The target was a metallopeptidase domain-containing protein from unclassified Candidatus Bathyarchaeota.

Target sequence, possibly a single domain of the protein: MRKGGIGKLPAEMREDLCRELERARSFKDIFSVVKKAVKLVLGLSRVGLMLYIGDLPLKIFAYHIVGTNSIVLNRRILRAMSRSLFSDLEFNSTVFLILLHEYLHSLGYINEHKVNDLVYKISRKCFGKDHLVTEKALLGPEYGLNLQGFKDSSSMGGFVLVRDFEKTDGSYIC

Starting minibinder sequence: SRRKEYIKEIEIYIKQVKENKNISEEQREFALEILEELKEEFENGEDVTGAFRFYKHVIKKLLGQ

Backbone model:
Amino acid sequence: MRKGGIGKLPAEMREDLCRELERARSFKDIFSVVKKAVKLVLGLSRVGLMLYIGDLPLKIFAYHIVGTNSIVLNRRILRAMSRSLFSDLEFNSTVFLILLHEYLHSLGYINEHKVNDLVYKISRKCFGKDHLVTEKALLGPEYGLNLQGFKDSSSMGGFVLVRDFEKTDGSYIC
Amino acid sequence: SRRKEYIKEIEIYIKQVKENKNISEEQREFALEILEELKEEFENGEDVTGAFRFYKHVIKKLLGQ
């Protein structure tokens, strides 16, 4: 009985996380859900992370810059979702998974298979097996490749801090 | 080969995006940019299968599929 339910957070807590994610209107809001989910499932947390947005190759969703407090999210991915028929929940769920993946790297989980397993485990425990977040996590898409060195050897300084993502205050519609 | 199959699939989506009358010109241009870049990556021998899976979902939603 209890053993059959050990893999889930209490229902009220899961409902709160689901509502927070659906109602999120900024990357700060989504990241707050990420941090809460990791704390509840793994008991881990950290502070002092910075989020940057920039244009990267389409195959790169995001990365954590090793040795720094910085996560870079690919603006091209965000715009692709915003300019298509993604619901707010699907947009937020996708961003949640990308940020969760990179947050786990920032906590010291470097093996990609392990991180992907944790992403699924955390998603299932926090949102249940039938939630959109968990379904996306189960498919195992590559989110947040570690790109300590771009294969473009011409410039490591191609990263651009982008502060113009205007939808942090209420809308992801671009 | 599987790379050639992905390229053919992308070419089908390119045609569908060009012919779809229910998307804006901005959406059309953005979708074509994505599809052409992924096609080029496959042609250059890059393994972008995971990225293609994600963007195929984006394109299918745009096309109403």
């Amino acid at each position: 009985m209890r053993k059959g339910g050990i893999g889930k957070l209490p229902a009220e807590m899961r409902e709160d996380l689901c509502r927070e994610l659906e109602r999120a209107r900024s990357f700060k809001d989504i990241f707050s859900v990420v941090k809460k989910a990791v704390k509840l499932v793994l008991g881990l947390s950290r502070v002092g992370l910075m989020l940057y947005i920039g244009d990267l190759p389409l195959k790169i969703f995001a990365y954590h810059i090793v040795g720094t407090n910085s996560i870079v999210l690919n603006r091209r991915i965000l715009r692709a979702m915003s300019r298509s028929l993604f619901s707010d929940l699907e947009f937020n769920s996708t961003v949640f998974l990308i940020l969760l993946h990179e947050y786990l790297h920032s906590l010291g989980y470097i093996n990609e298979h392990k991180v992907n397993d944790l992403v699924y485990k955390i998603s299932r425990k926090c949102f249940g097996k039938d939630h959109l977040v968990t379904e996306k996590a189960l498919l195992g898409p590559e989110y947040g490749l570690n790109l300590q060195g771009f294969k473009d050897s011409s410039s490591m300084g191609g990263f651009v801090l982008v502060r113009d993502f205007e939808k942090t205050d209420g809308s992801y519609i671009c | 080969s599987r790379r050639k199959e992905y390229i053919k699939e992308i070419e089908i989506y390119i045609k569908q995006v060009k012919e779809n009358k229910n998307i804006s010109e901005e959406q059309r241009e953005f979708a074509l940019e994505i599809l052409e870049e992924l096609k080029e990556e496959f042609e250059n021998g890059e393994d972008v299968t995971g990225a293609f899976r994600f963007y195929k979902h984006v394109i299918k939603k745009l096309l109403g599929q």

All structures and outcomes below were computed rather than measured, and real binding may differ.

In round 1, with E37Q and F54E in place, predicted binding fell sharply. The variant could not be placed reliably on the target. In the binder's second helix, Glu37 had paired with target Arg76 and hydrogen-bonded to the Leu58 backbone, while Phe54, in the third helix, had rested against target Phe61, Ile77, Met81 and Phe86. A carboxylate probably suited that hydrophobic patch poorly, although losing the charge at position 37 may also have mattered.

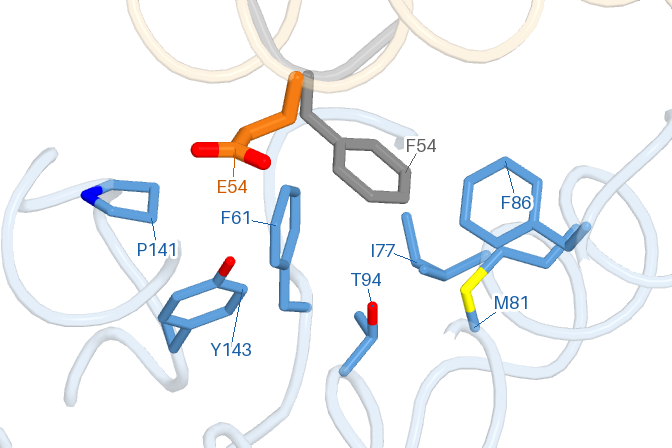
F54E overlaid on the earlier pose near target Phe61, Ile77, Met81 and Phe86, with the old side chain gray, the new one orange and target residues blue. In every panel, a dashed line is a polar contact in that particular model; the description keeps to bonds found in a majority of the models.

Round 2 introduced R53K and V58E, which were expected to hold the target far more weakly. No dependable binding mode emerged. Both positions lay in the third helix, where Arg53 had only grazed target Gly140 and Pro141, but Val58 had sat against target Ala80 and Phe86. Burying a charge in place of valine seemed a likelier cause than the conservative exchange at the periphery.

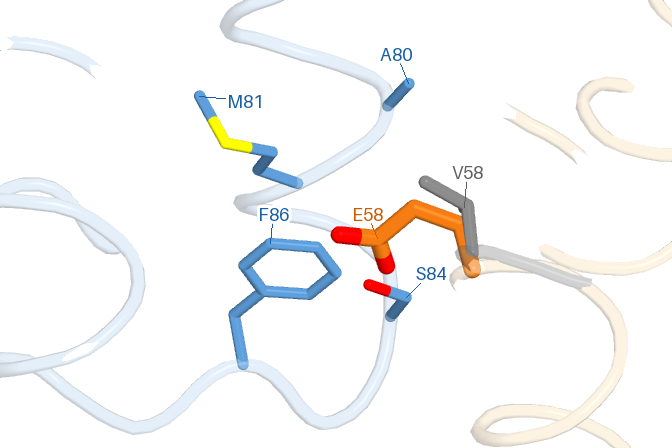
V58E overlaid on the earlier pose beside target Ala80, Met81, Ser84 and Phe86.

The E37R and F54S variant of round 3 was dropped, with much poorer predicted binding. Its placement was uncertain. Arginine at binder position 37 would have faced the like charge of target Arg76, and serine at 54 was too small and polar to cover the patch occupied by the phenyl ring. Either could have undermined the interface.

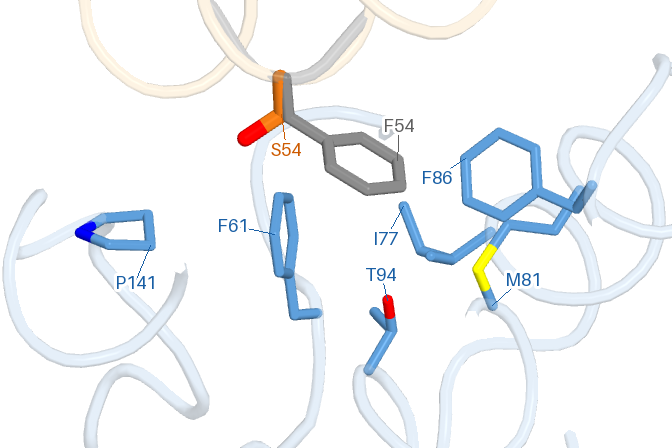
F54S overlaid on the earlier pose among target Phe61, Ile77, Met81 and Phe86.

In round 4, the variant carrying E33D and E37A was modelled to bind less tightly than the working design, still the starting sequence. Both glutamates of the second helix had formed salt bridges with target Arg76. Asp33 made no lasting contact, Ala37 only brushed target Leu58, and binder Ile34 lost its hold on that leucine. Aspartate kept the charge but apparently lacked the reach, while alanine offered neither.

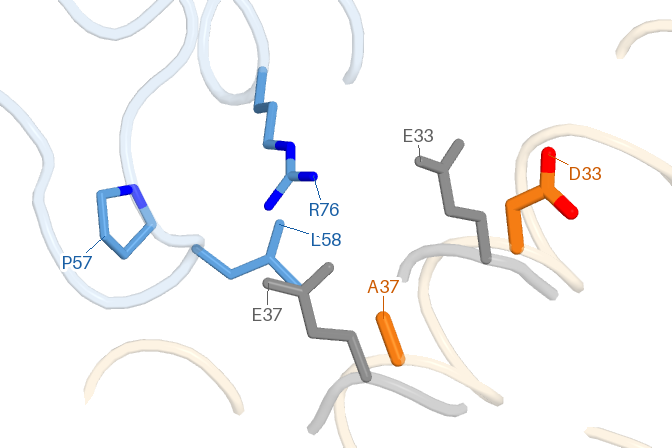
E33D and E37A beside target Pro57, Leu58 and Arg76.

With A51E and L62I in place in round 5, computed binding dropped steeply. The model found no convincing arrangement for the complex. At opposite ends of the third helix, Ala51 had lain against target Lys59 and Leu62 against target Ser84. Glutamate might have been too bulky for the alanine site despite the nearby positive charge, and β-branched isoleucine might have fitted the helix end less well.

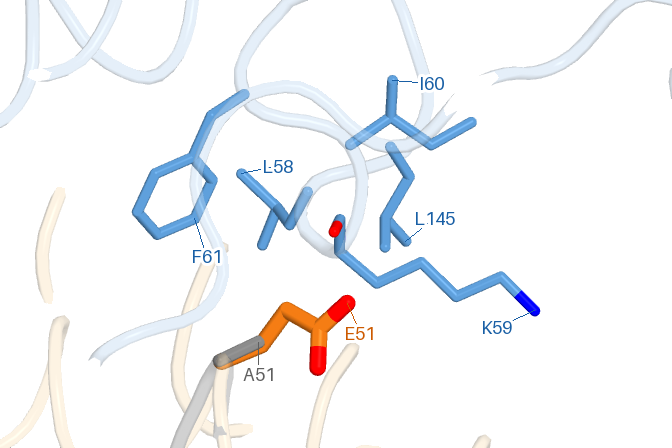
A51E overlaid on the earlier pose near target Leu58, Lys59, Ile60 and Phe61.

Round 6 brought F30V and H57Y, which were predicted to hold the target more tightly, and the variant became the working design. In the second helix, Phe30 had contacted target Ala80 and Arg83, whereas Val30 met Arg79. In the third, Tyr57 preserved the histidine's contact with target Phe86 and its hydrogen bond to Glu90, and also lay against that glutamate. A larger ring with a polar tip plausibly suited this mixed surface, though neither mutation was tested alone. Binder Gln27 moved its hydrogen bond from the target's Arg83 backbone to Ser84, and binder Lys61 lost its salt bridge to Glu90.

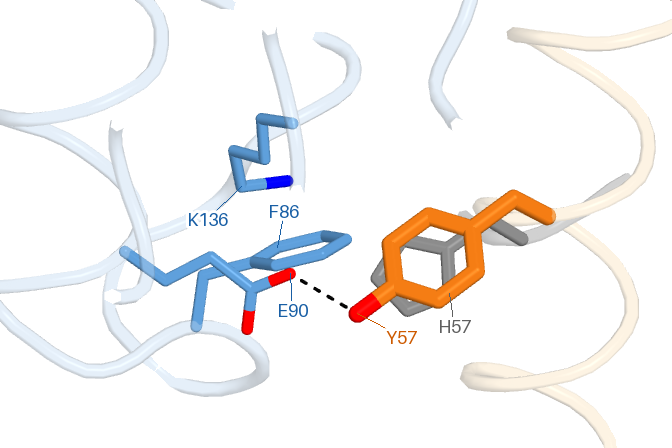
H57Y beside target Phe86, Glu90 and Lys136.

The I34V and K61E variant of round 7 was discarded, as it was expected to bind far worse. It settled into no reliable position. Binder Ile34, in the second helix, had touched target Leu58, and Lys61, late in the third, had lain across target Leu85 and Phe86. Valine shortened a hydrophobic side chain, while the charge reversal may have brought repulsion from target Glu90.

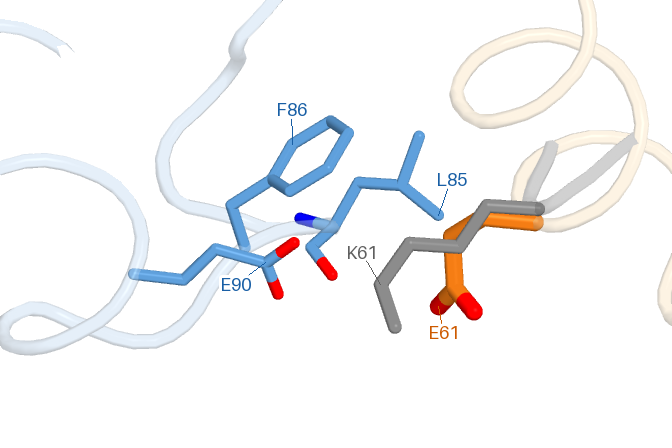
K61E overlaid on the earlier pose near target Leu85, Phe86 and Glu90.

In round 8, the complex with the V48R and R53A variant was computed to be much weaker than that of the working design. Val48, in the loop before the binder's third helix, had leaned on target Lys59, and Arg53 had lightly touched target Glu142. Neither replacement kept a steady contact, although binder Lys61 regained its salt bridge to Glu90. The mutations put positive charge near a lysine and removed it near a glutamate, both plausibly unfavorable.

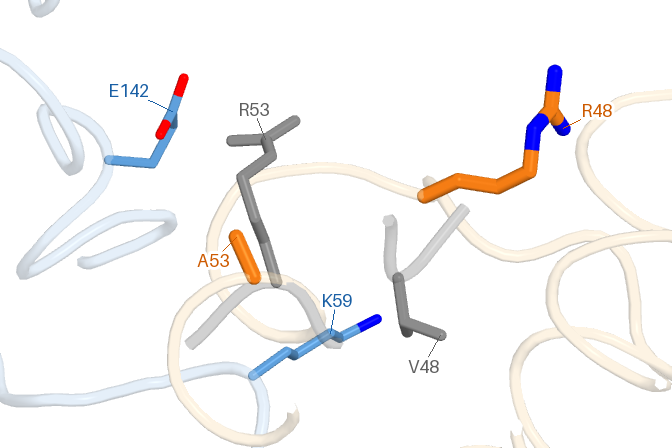
V48R and R53A with target Lys59 and Glu142.

With Y55E and Y57W in round 9, predicted binding declined greatly. No trustworthy complex was obtained. Tyr55, in the binder's third helix, had covered target Leu58, Ile77 and Ala80 while hydrogen-bonding to the Leu58 backbone, and glutamate was probably a poor substitute on that nonpolar surface. Tryptophan at 57 lacked the hydroxyl available to target Glu90, but its own effect could not be separated.

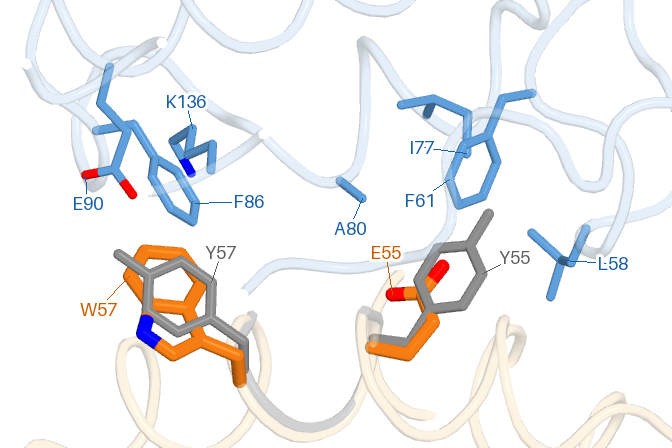
Y55E and Y57W overlaid on the earlier pose near target Leu58, Ile77, Ala80, Phe86 and Glu90.

Adopting E33T and Y55V in round 10 was expected to loosen the hold on the target considerably. Binder Glu33 had bridged to target Arg76 and Arg79, but neither Thr33 nor Val55 engaged the target consistently. The binder shifted, with its Glu37 leaving target Leu58 and its Glu26 and Gln27 settling against target Ser84. Valine's hydrophobicity apparently did not replace the reach of the tyrosine ring, though the lost salt bridges could also have contributed.

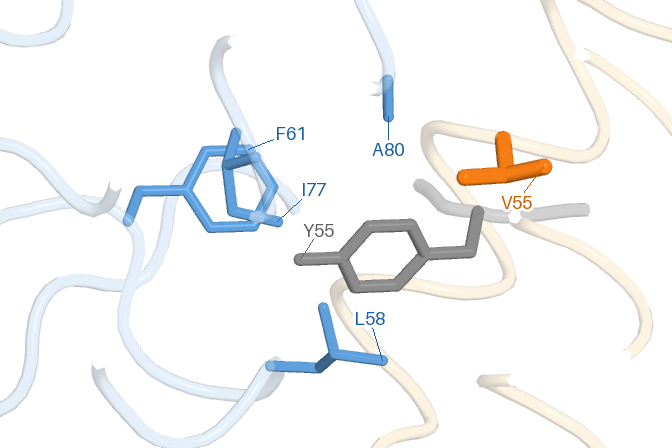
Y55V near target Leu58, Phe61, Ile77 and Ala80.

The G50L and A51E variant of round 11 was set aside, with far weaker modelled binding. Its position on the target was unresolved. Early in the binder's third helix, Gly50 had skimmed target Pro141, next to the contact between Ala51 and target Lys59. Both mutations added bulk, and this second setback involving A51E suggested limited room there without proving it.

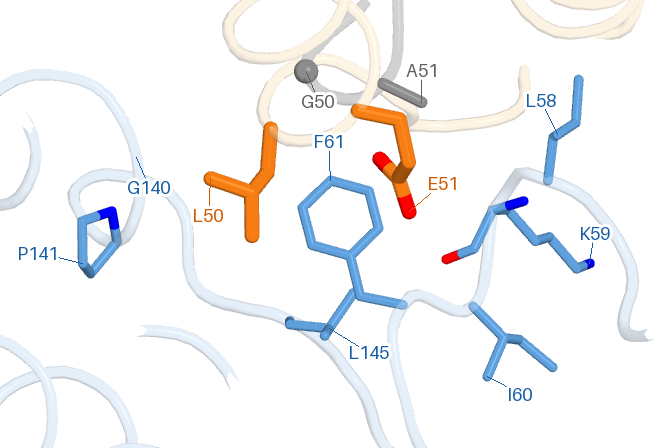
G50L and A51E near target Lys59, Phe61, Gly140 and Pro141.

In round 12, the E26D and L62M variant was predicted to bind more tightly than the working design and replaced it. Early in the second helix, Glu26 had by then no stable partner, whereas Asp26 formed a salt bridge with target Arg83. Leu62 had touched target Leu85, while Met62 lay against Arg83 and Ser84 and hydrogen-bonded to Ser84 through its backbone. Flexible, unbranched methionine may have followed this helix end more closely, although the credit could not be divided. Binder Val30 and Leu38 gained contacts with target Ala80 and Leu58, respectively, and Gln27 returned to the Arg83 backbone, while Glu37 lost its hydrogen bond to Leu58.

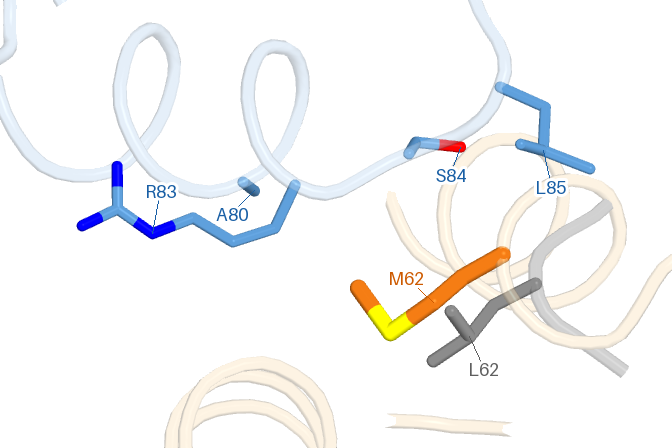
L62M beside target Ala80, Arg83, Ser84 and Leu85.

With E37Q and E46Y in round 13, computed binding fell markedly. Binder Gln37 still touched target Leu58 but offered Arg76 a hydrogen bond in place of a salt bridge. In the loop, Glu46 had paired with target Lys59, and tyrosine found no steady partner. Binder Asp26 and Glu33 also lost their bridges to Arg83 and Arg76, respectively. Neutral side chains thus appeared to serve this basic surface less well than acidic ones.

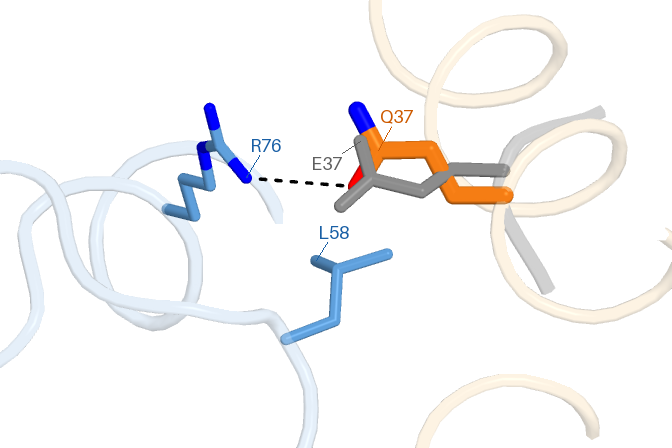
E37Q beside target Leu58 and Arg76.

Round 14 combined Y55E and V58L, which were expected to grip the target much more weakly. No credible binding mode was found. Binder Val58 had nestled among target Ala80, Met81 and Phe86, with a backbone hydrogen bond to Ser84. Leucine might have crowded that site, but replacing the neighboring Tyr55 ring with a charge, as in round 9, could have been enough by itself.

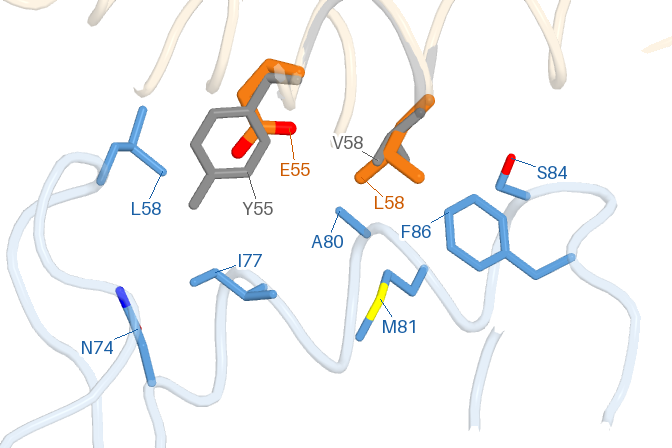
Y55E and V58L overlaid on the earlier pose near target Leu58, Ile77, Ala80, Met81 and Phe86.

The D26E and M62T variant of round 15 was rejected for weaker predicted binding. Binder Glu26 maintained the salt bridge to target Arg83 and also rested against it. Thr62 still touched target Ser84 but lacked methionine's contact with Arg83 and its backbone hydrogen bond, and binder Val58 lost its own bond to Ser84. These changes pointed more toward the short, branched threonine than toward the longer acid.

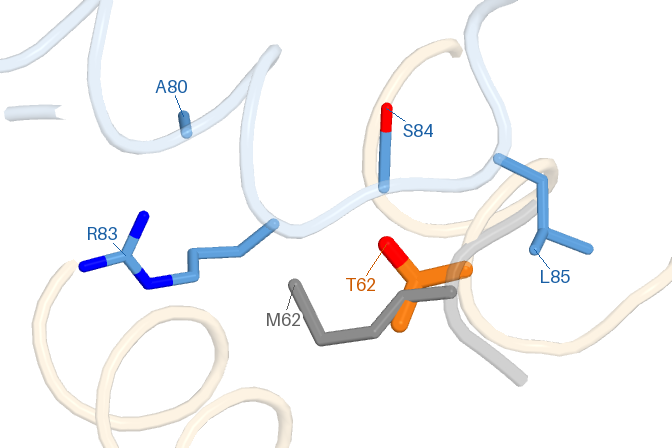
M62T beside target Ala80, Arg83, Ser84 and Leu85.

In round 16, the variant with Y55F and Y57G was modelled to bind less tightly than the working design. Binder Phe55 preserved the contacts with target Leu58, Ile77 and Ala80 but, lacking a hydroxyl, lost the backbone hydrogen bond. Gly57 gave up target Phe86 and Glu90 and may also have destabilized the helix. The loss was smaller than in the other rounds that changed Tyr55, consistent with the ring doing much of its work.

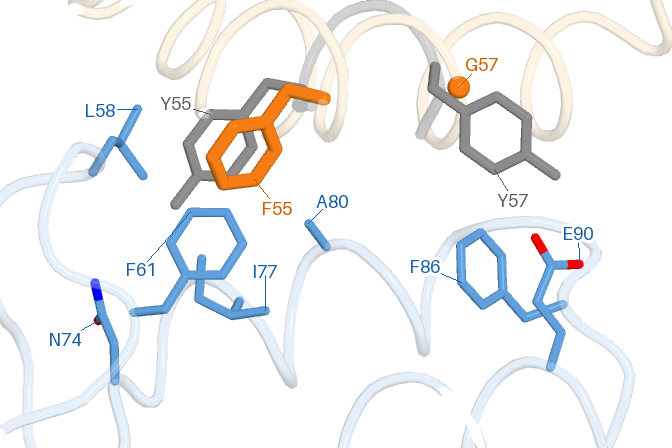
Y55F and Y57G near target Leu58, Ile77, Ala80, Phe86 and Glu90.

The best design overall came from round 12 and carried E26D, F30V, H57Y and L62M. It was predicted to bind far better than the starting design, with a confidently modelled interface.

Final sequence: SRRKEYIKEIEIYIKQVKENKNISEDQREVALEILEELKEEFENGEDVTGAFRFYKYVIKKMLGQ

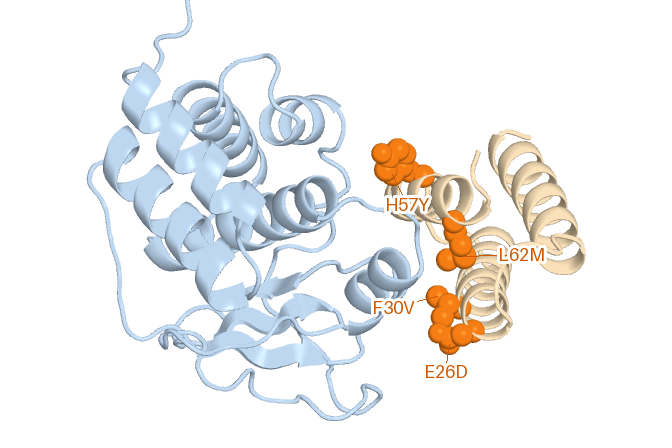
The final complex, with the target pale blue, the binder pale orange and side chains differing from the start as orange spheres.

Although mutations were always tested in pairs, the predictions favored a hydrophobic center on the binder's third helix: Phe54 against target Phe61, Ile77 and Met81, Tyr55 over Leu58, Ile77 and Ala80, and compact Val58 against Ala80, Met81 and Phe86. Around it, they favored Tyr57 and Lys61 toward target Phe86 and Glu90, flexible Met62 at Arg83 and Ser84, small residues at 50 and 51, and nonpolar Val30, Ile34 and Val48. The target's basic residues were best met by binder acids, with Asp26 facing Arg83, full-length Glu33 and Glu37 facing Arg76, and Glu46 facing Lys59. The changes to avoid, on this computed evidence, were placing charge in the hydrophobic center, removing its aromatic rings, neutralizing those acids, and setting like charges beside target Lys59, Arg76 or Glu90.